Designing a nanobody against a Stenotrophomonas DUF1801 protein

The target is a DUF1801 domain-containing protein from Stenotrophomonas. The site is formed mainly by strands and loops, with a small contribution from a helix, and it mixes hydrophobic patches with charged side chains.

Target sequence: MTAPVDFTAKCFGANLRLTRDSDSSWRISLYTFVGKNKTLRNIAFACTHPGKVPRVVPPDADADTPAALWLGSAAFDLPDTLAPKIQAFLAEHAKGGAA

The binder is a nanobody (VHH) of 125 residues, starting as: EVQLVESGGGVVQPGGSLRLSCAASGFTFRGYTMSWVRQAPGKGPEWVSSIFVFFGFTLYADSVKGRFTISRDNSKNTLYLQMNSLRPEDTALYYCARDPPYSDEVSEEFDFDHSSQGTLVTVSS

Predicted starting complex, target first:
């Protein structure tokens, strides 16, 4: 059993939170805030089964596609500057997860 | 470099409609969340609407929800605002703005790094 870990950043104007949970499942939230009261609005959410590690797919200039984070069957575009930071976070924390 | 040029403003009667356009150049348009902001005479800026990179997700200020529609055409590098059922209180300078692609810290605010000059919309009898 392991403590949950989080990675957070702004990603194309949205707030991104990537979490490895204690059961070694992974989840992502994309969210923002609306109005004077700063009401939270979820844009997207995805998760994996325990032991299924997210992966960063590099950008493809020939296909004009950005880097992306794959998590379960979902894919989320990443800024090129954010992609290596997420890759480093996964390298640090995914080793302890189940295979 | 980065340029945002809006058009479509004008004078319209209450209940009328206008469509604003914002032409983008100098950056990969489809990779940016885009917003419309307005500023009424003697007032501060008011966020109107945003359209995100992710899944075409859209948000609206309560004051315009149900009347305004934000959209984008990535093949034309153009952002749109369809404004229906216009009212005198919608009179303002309307401009488009771009949100930066990355920041180390999450926040409750949009943090626009570029904006257009603005197009005047006047709604009067």
């Amino acid at each position: 059993m392991t403590a949950p870990v989080d990675f957070t950043a702004k990603c194309f104007g949205a707030n991104l939170r990537l979490t490895r949970d204690s059961d070694s499942s992974w989840r992502i939230s994309l969210y923002t805030f609306v109005g004077k009261n700063k009401t939270l609005r979820n844009i997207a959410f995805a998760c994996t089964h325990p032991g299924k590690v997210p992966r960063v797919v590099p950008p493809d200039a020939d296909a004009d596609t950005p880097a992306a984070l794959w998590l379960g069957s979902a894919a989320f575009d990443l800024p090129d500057t954010l992609a290596p930071k997420i890759q480093a976070f996964l390298a640090e924390h995914a080793k302890g997860g189940a295979a | 470099e980065v340029q945002l040029v809006e058009s479509g403003g004008g004078v319209v009667q209450p209940g009328g409609s206008l469509r604003l356009s914002c032409a983008a150049s100098g950056f990969t348009f489809r990779g940016y969340t885009m917003s419309w902001v307005r500023q009424a005479p003697g007032k501060g800026p008011e966020w109107v609407s945003s359209i995100f990179v992710f899944f075409g997700f859209t948000l609206y200020a309560d004051s315009v929800k149900g009347r305004f529609t934000i959209s984008r055409d990535n093949s034309k590098n153009t952002l749109y605002l369809q404004m229906n059922s216009l009212r005198p209180e919608d009179t303002a300078l309307y401009y488009c703005a771009r949100d930066p692609p990355y920041s180390d810290e999450v926040s409750e605010e949009f943090d626009f790094d570029h904006s257009s000059q603005g197009t005047l919309v006047t709604v009067s009898s």

Every structure and every effect on binding described here is computed, and none is measured. Residues are numbered sequentially along each chain, without an antibody numbering scheme. Each round makes its changes in the binder and compares the variant with the parent sequence, meaning the best design up to that point.

1. Would Pro101 to Ala be considered an affinity-maturing change? Prediction: No, affinity stays about flat. Like proline, alanine forms a backbone-to-backbone hydrogen bond with target Phe12 and rests against that residue and target Pro79. The proline ring therefore seems dispensable for these contacts. With no clear advantage to alanine, the parent sequence keeps Pro101.

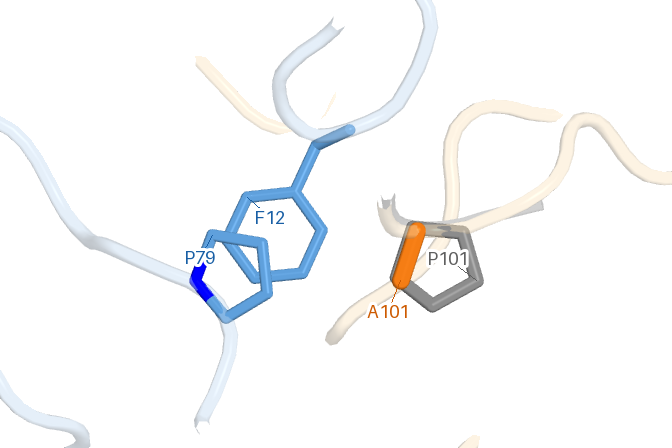
Pro101 to Ala beside target Phe12 and Pro79, with the old side chain in gray, the new one in orange and target residues in blue. These views use one predicted model apiece and draw its polar contacts as dashes; only those that persist from model to model count as bonds in the text.

2. Do Ser103 to Tyr and Glu109 to Asn reduce the binder's affinity for the target? Prediction: Yes, they reduce it sharply. In the parent sequence, both residues hydrogen-bond to target Lys10, and Glu109 forms a salt bridge with target Lys38. The variant cannot be placed reliably on the target and is dropped. Asparagine gives up the negative charge and tyrosine adds bulk beside a backbone pairing, so either could be responsible.

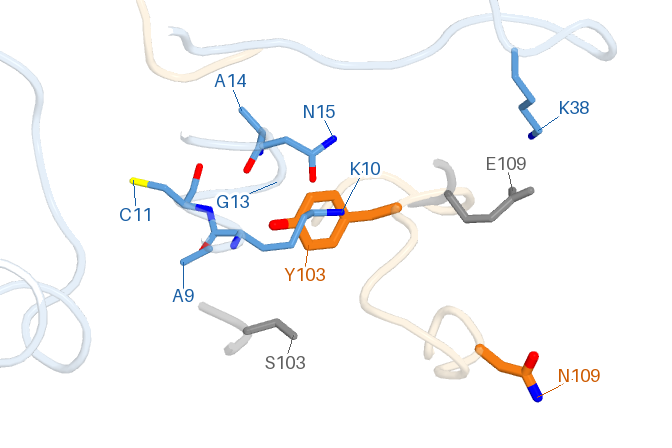
Ser103 to Tyr and Glu109 to Asn, laid onto the parent's pose near target Lys10, Asn15 and Lys38.

3. Does the variant with Phe55 to Met and Val106 to Asp bind more tightly than the parent sequence? Prediction: No, far less tightly. Phe55 ordinarily lies against target Ala44 and Phe76, and Val106 against target Thr8, Ala9 and Asn15. The variant's position is too uncertain to assign new contacts. Burying a charge where valine sat may be costly, although this round cannot separate that from losing the aromatic ring. Neither change is kept.

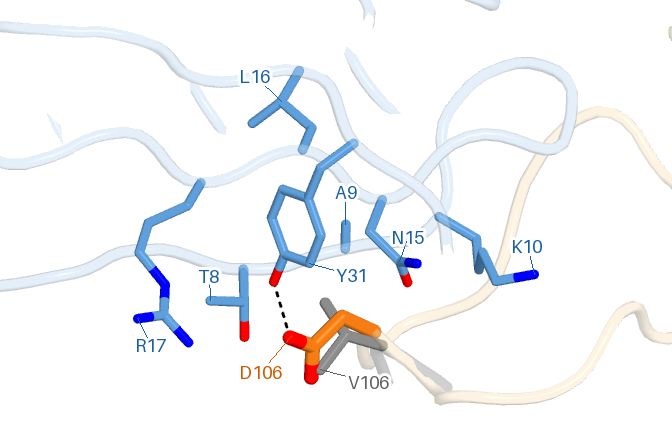
Val106 to Asp near target Thr8, Ala9 and Asn15.

4. Are Phe52 to Thr and Phe57 to Met likely to be harmful to binding? Prediction: Yes, likely very harmful. Phe52 covers target Gly13, Ala14, Thr32 and Ile43, and Phe57 leans on the same isoleucine. Without the two rings no dependable binding arrangement emerges, perhaps because a short threonine and a flexible methionine cannot cover this largely nonpolar surface. Both phenylalanines stay.

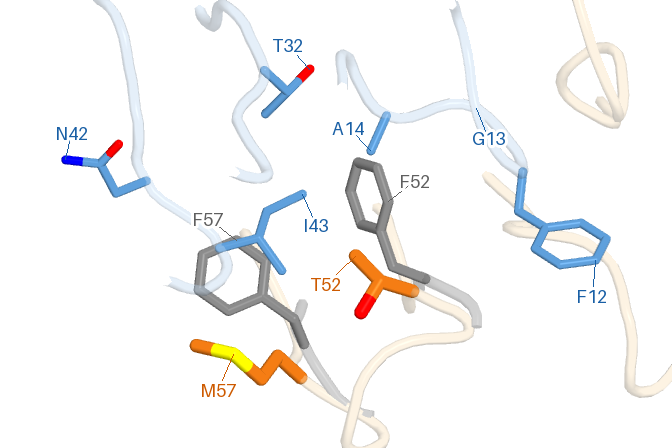
Phe52 to Thr and Phe57 to Met near target Gly13, Ala14, Thr32 and Ile43.

5. Is Tyr102 to Glu a gain, a loss or neutral for binding? Prediction: A loss. Tyrosine lies along target Pro79, Leu82 and Lys85, at the helix. Glutamate still touches the proline and leucine, hydrogen-bonds to target Thr81 and forms a salt bridge with target Lys85. Binder Asp99 and Asp104 also gain salt bridges, to target Lys10 and Lys85 respectively. These added contacts do not explain the result, though exposed charge pairs may be a poor trade for aromatic packing. Tyr102 remains.

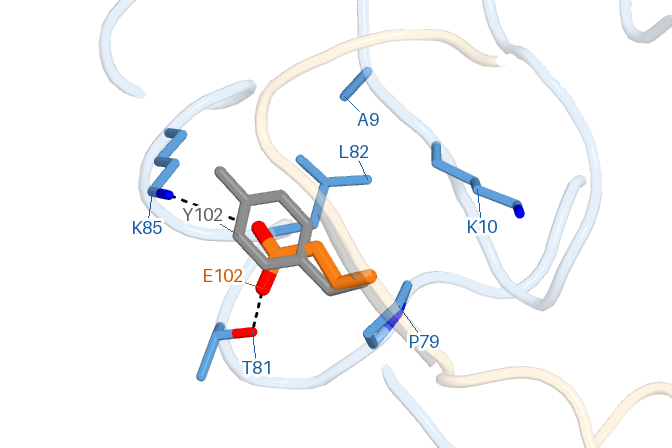
Tyr102 to Glu beside target Pro79, Thr81, Leu82 and Lys85.

6. Are Phe55 to Ile and Leu59 to Asn favourable or unfavourable for binding? Prediction: Unfavourable. Ile55 finds no lasting contact where phenylalanine meets target Ala44 and Phe76. Asn59 stays against target Val34 but replaces leucine's packing on target Arg41 with a hydrogen bond. Reduced nonpolar contact at either position could account for the decline, and the pair is set aside.

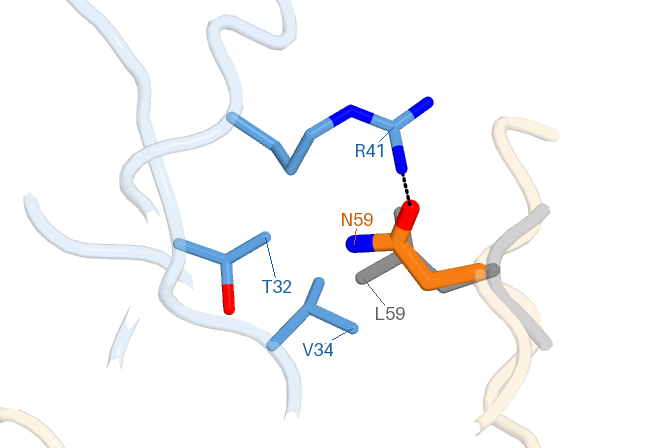
Leu59 to Asn near target Thr32, Val34 and Arg41.

7. Would Leu59 to His with Ser103 to Gly mature affinity? Prediction: No, the pair erodes it severely. In the parent sequence, Leu59 touches target Val34 and Arg41, while Ser103 pairs its backbone with that of target Lys10. The variant has no trustworthy placement and is discarded. Glycine may loosen the paired loop, or histidine may fit poorly beside the target's valine and arginine.

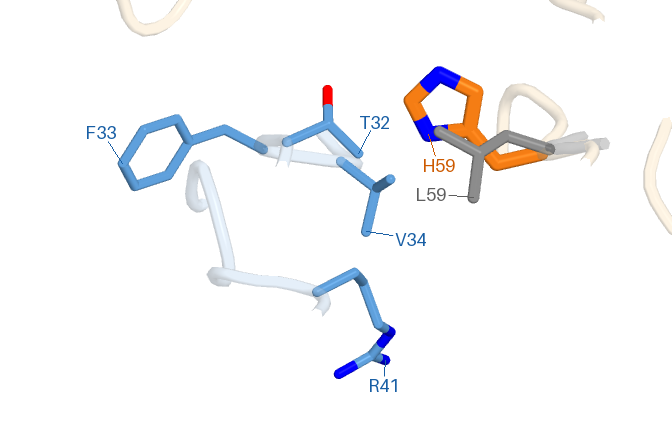
Leu59 to His near target Thr32, Phe33, Val34 and Arg41.

8. Do Phe52 to Tyr and Asp104 to Glu reduce affinity for the target? Prediction: No, they raise it. Tyr52 keeps a ring against target Ala14, Thr32 and Ile43 and adds a hydrogen bond to the threonine. Position 104 only grazes the target with either side chain. Nearby, binder Phe54 and Phe55 lose their packing on target Ala14 and Ala44 respectively. The new hydroxyl is the more plausible source of the gain, but it is not tested alone. Both changes enter the parent sequence.

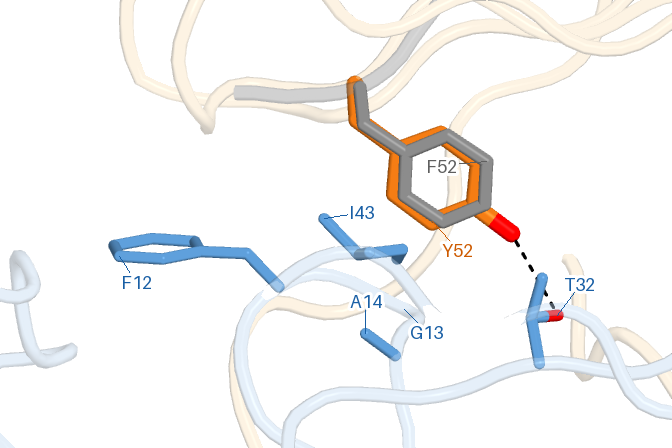
Phe52 to Tyr beside target Ala14, Thr32 and Ile43.

9. Does the Phe55 to Met variant bind more tightly than the parent sequence? Prediction: No, about as tightly. Phe55 now only brushes target Ala44 and Ala75, and methionine makes no persistent contact, so there appears to be little to lose. This hints that Val106 to Asp is the more damaging change in round 3, although Phe55 is better packed in that parent. Methionine is not adopted.

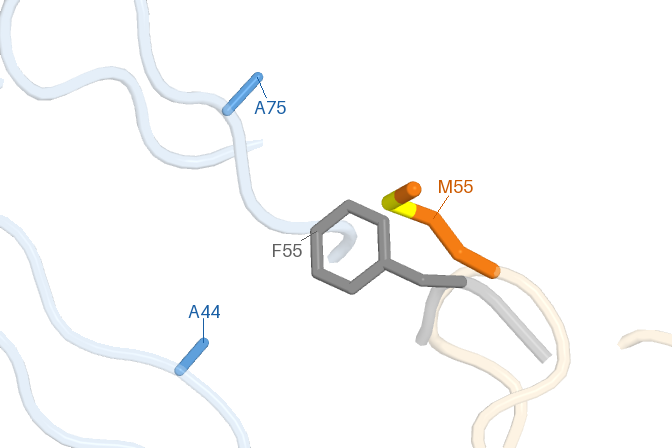
Phe55 to Met near target Ala44 and Ala75.

10. Are Pro101 to Tyr and Glu109 to Trp likely to harm binding? Prediction: Yes, and by a large margin. Tyr101 preserves proline's contacts and adds a hydrogen bond to the backbone of target Asp80. Trp109 retains the backbone hydrogen bond to target Lys10, but merely lies against target Lys38, where glutamate forms a salt bridge. Losing that charge pair would also fit round 2, though the added bulk at either position may contribute. Both changes are rejected.

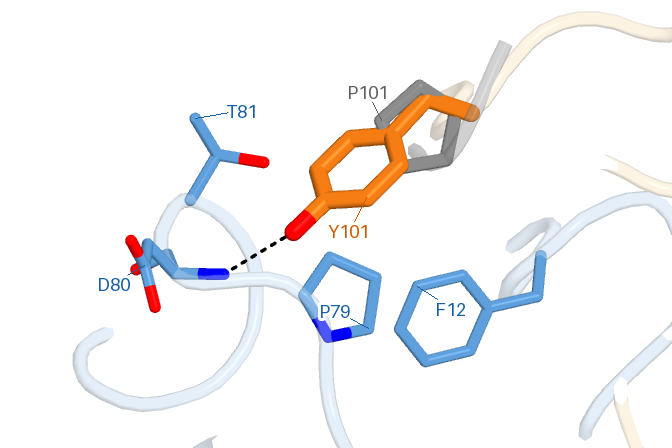
Pro101 to Tyr beside target Phe12, Pro79 and Asp80.

11. Does Tyr52 to Arg with Ser103 to Asn count as a gain, a loss or neutral? Prediction: A large loss. The parent sequence has Tyr52 on target Ala14, Thr32 and Ile43, and Ser103 against target Lys10. No reliable complex emerges to show what replaces these contacts. Arginine would bring charge onto a mostly nonpolar patch, and asparagine could disturb the backbone pairing. The parent sequence stands.

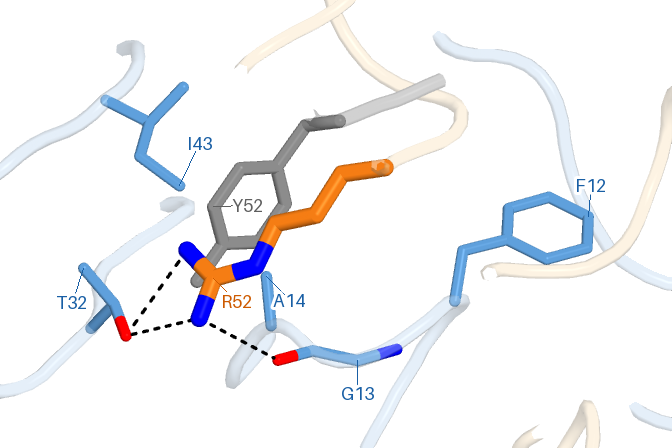
Tyr52 to Arg near target Ala14, Thr32 and Ile43.

12. Are Gly31 to Tyr and Phe54 to His favourable or unfavourable for binding? Prediction: Favourable. Glycine hardly reaches target Phe12, whereas Tyr31 settles against both it and target Pro66. His54 keeps the contacts with target Cys11, Phe12 and Leu30 and adds a hydrogen bond to the backbone of target Asp77. Binder Tyr52 and Phe55 regain target Gly13 and Ala44 respectively, while binder Ser107 loses a hydrogen bond to target Lys10. Extra aromatic surface and a ring able to hydrogen-bond may each help, and both changes are carried forward.

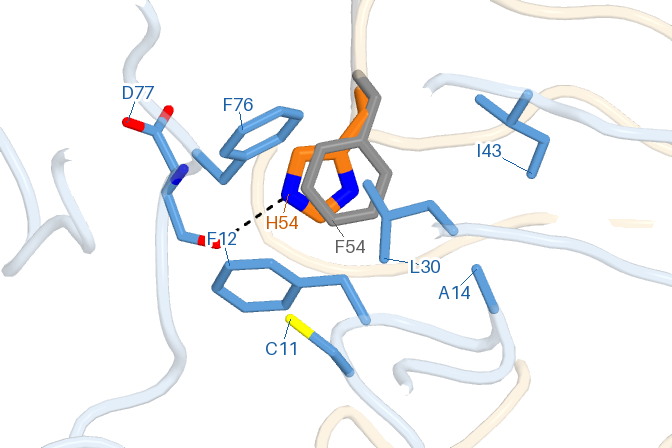
Phe54 to His among target Cys11, Phe12, Leu30 and Asp77.

13. Would Phe57 to Asn and Ser107 to Gly be considered affinity-maturing changes? Prediction: No, they erode affinity. Asn57 still touches target Ile43 and now hydrogen-bonds to its backbone, and Gly107 retains the backbone bond to target Asn15. However, binder Tyr52 slips off target Gly13 and binder Leu59 off target Thr32, even as binder His54 reaches target Phe76. The new bond may not repay the loss of a ring, or glycine may make the loop too mobile. Neither change is retained.

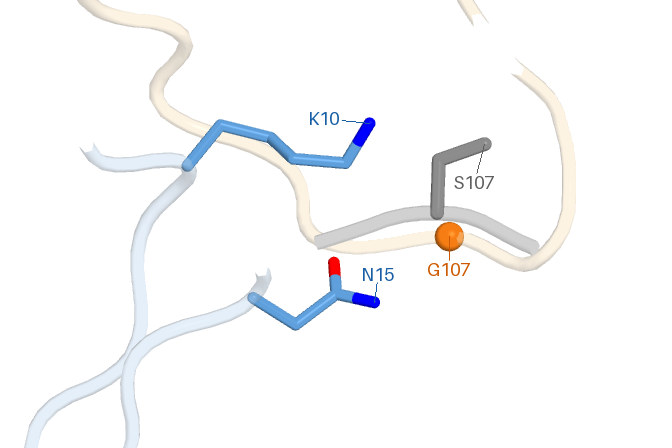
Ser107 to Gly near target Lys10 and Asn15.

14. Do Tyr102 to Glu and Ser103 to Trp reduce the binder's affinity? Prediction: Yes, greatly. Glu102 touches target Pro79 and hydrogen-bonds to target Thr81, but lacks tyrosine's contacts with target Leu82 and Lys85. Trp103 keeps the backbone pairing with target Lys10, yet binder Glu109 loses its bond to that lysine and binder Pro101 leaves target Pro79. Glutamate alone is already unfavourable in round 5, and the bulky tryptophan may add strain. The variant is dropped.

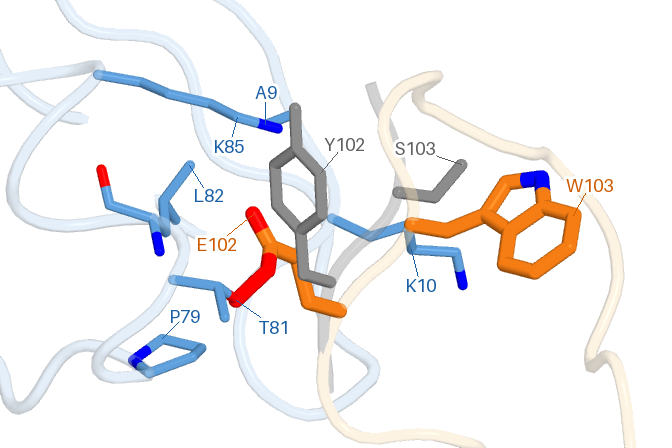
Tyr102 to Glu and Ser103 to Trp beside target Lys10, Pro79, Thr81, Leu82 and Lys85.

15. Does the Leu59 to Thr variant bind more tightly than the parent sequence? Prediction: Yes, more tightly. In this parent, leucine rests on target Thr32 and Arg41. Threonine instead meets target Val34, and binder Phe57 gains contact with target Arg41. The shorter, branched side chain may suit the valine while leaving room for the neighbouring ring to reach the arginine. As the only change in this round, Thr59 earns the credit, and it joins the parent sequence.

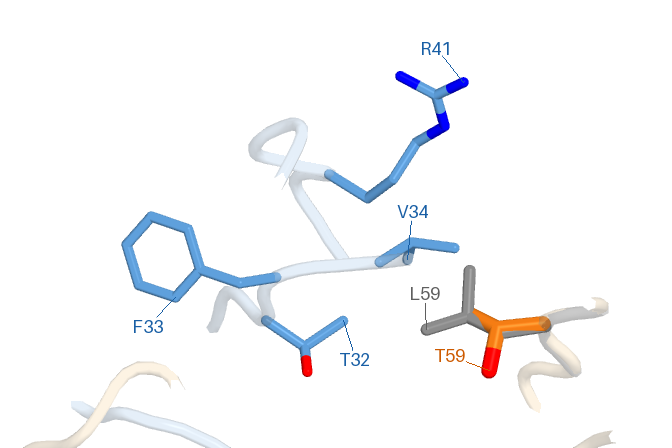
Leu59 to Thr near target Thr32, Val34 and Arg41.

16. Are Tyr52 to Ser and Glu108 to Met likely to be harmful to binding? Prediction: Yes, likely very harmful. Tyr52 spans target Gly13, Ala14, Thr32 and Ile43, and Glu108 lies against target Phe33 and Lys38. The variant's docking is uncertain, as in the earlier rounds that remove the ring at position 52. Serine is probably too small for that patch, though removing an acid beside a lysine may also matter. Neither change goes forward.

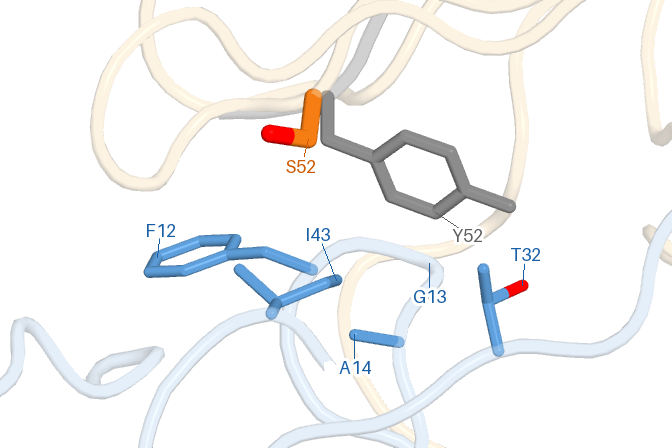
Tyr52 to Ser near target Gly13, Ala14, Thr32 and Ile43.

17. Is Arg30 to Ser with Phe55 to Tyr a gain, a loss or neutral? Prediction: A large loss. Ser30 gives up the salt bridge to target Asp64 and finds no stable partner. Tyr55 leaves target Ala44 and Phe76 for target Phe12, Ala14, Leu30 and Ile43, hydrogen-bonding to the backbone of target Cys11. Despite new bonds elsewhere to target Lys10, binder Tyr31, Thr33 and Tyr52 lose interactions with target Pro66, Phe12 and Ile43 respectively. The missing charge or the rearrangement could be to blame, and the parent sequence is unchanged.

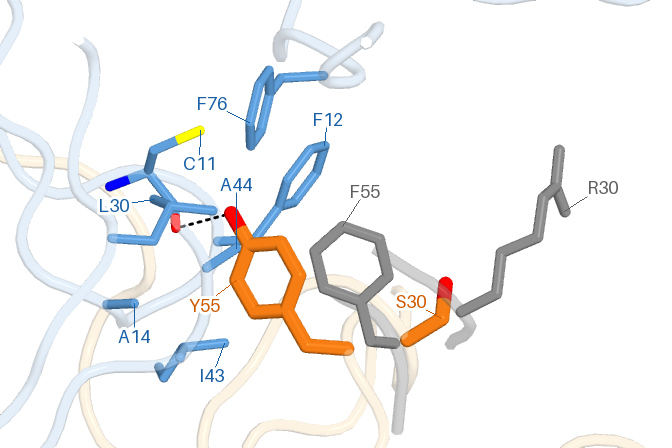
Phe55 to Tyr and Arg30 to Ser, with target Cys11, Phe12, Leu30, Ile43, Ala44 and Phe76.

18. Are Pro100 to Leu and Glu104 to Lys favourable or unfavourable for binding? Prediction: Neither; they look neutral. Pro100 skims target Gly13, and leucine only skims it and target Phe12. Position 104 stays at the fringe of target Thr8 and Ala9 with either charge. Binder Ser107 recovers its hydrogen bond to target Lys10, without evident benefit. Both changed positions seem too peripheral to matter much, and the changes are not kept.

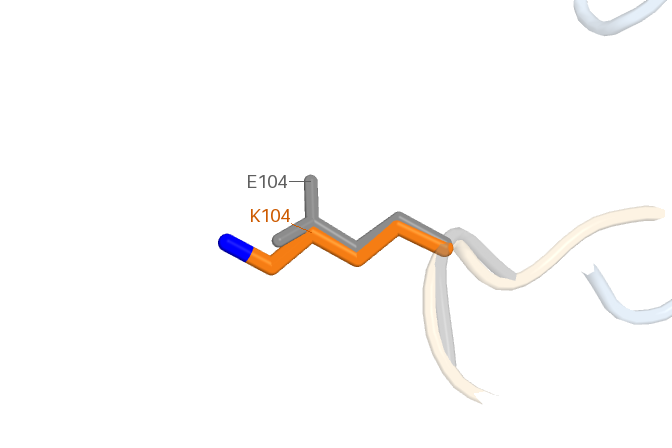
Glu104 to Lys, with no target residue close enough to be drawn.

The best design overall comes from round 15 and carries Gly31 to Tyr, Phe52 to Tyr, Phe54 to His, Leu59 to Thr and Asp104 to Glu. It is predicted to bind far better than the start, and its interface is modelled with confidence.

Final sequence: EVQLVESGGGVVQPGGSLRLSCAASGFTFRYYTMSWVRQAPGKGPEWVSSIYVHFGFTTYADSVKGRFTISRDNSKNTLYLQMNSLRPEDTALYYCARDPPYSEEVSEEFDFDHSSQGTLVTVSS

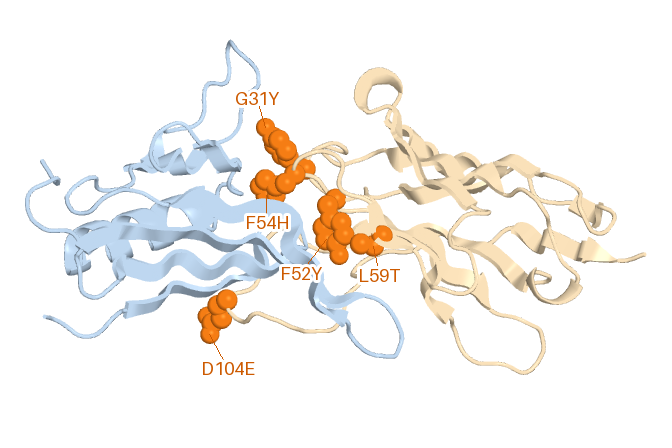
The whole final complex, with the target in pale blue, the binder in pale orange and the side chains that differ from the start as orange spheres.

The predictions favour a binder that covers the target's nonpolar patches with rings. On the binder, that means Tyr52 over target Ala14, Thr32 and Ile43, Phe57 beside it, Tyr31 and His54 around target Phe12, and Tyr102 against the helix. Added hydrogen bonds accompany gains where the ring and its main packing survive, as at binder positions 52 and 54. Position 59 prefers compact threonine to leucine.

The favoured designs also keep binder Ser103 paired with the backbone of target Lys10, nonpolar Val106 beside target Ala9, and binder Arg30 and Glu109 opposite target Asp64 and Lys38. Binder positions 100 and 104 appear tolerant, and 101 accepts alanine.

The predictions argue against trading the rings at binder positions 52, 57 or 102 for smaller polar or charged side chains, removing the salt bridges at 30 and 109, or replacing Ser103. Most of these lessons rest on paired changes, so the preferences at positions 59 and 102, each tested alone, have the most direct support.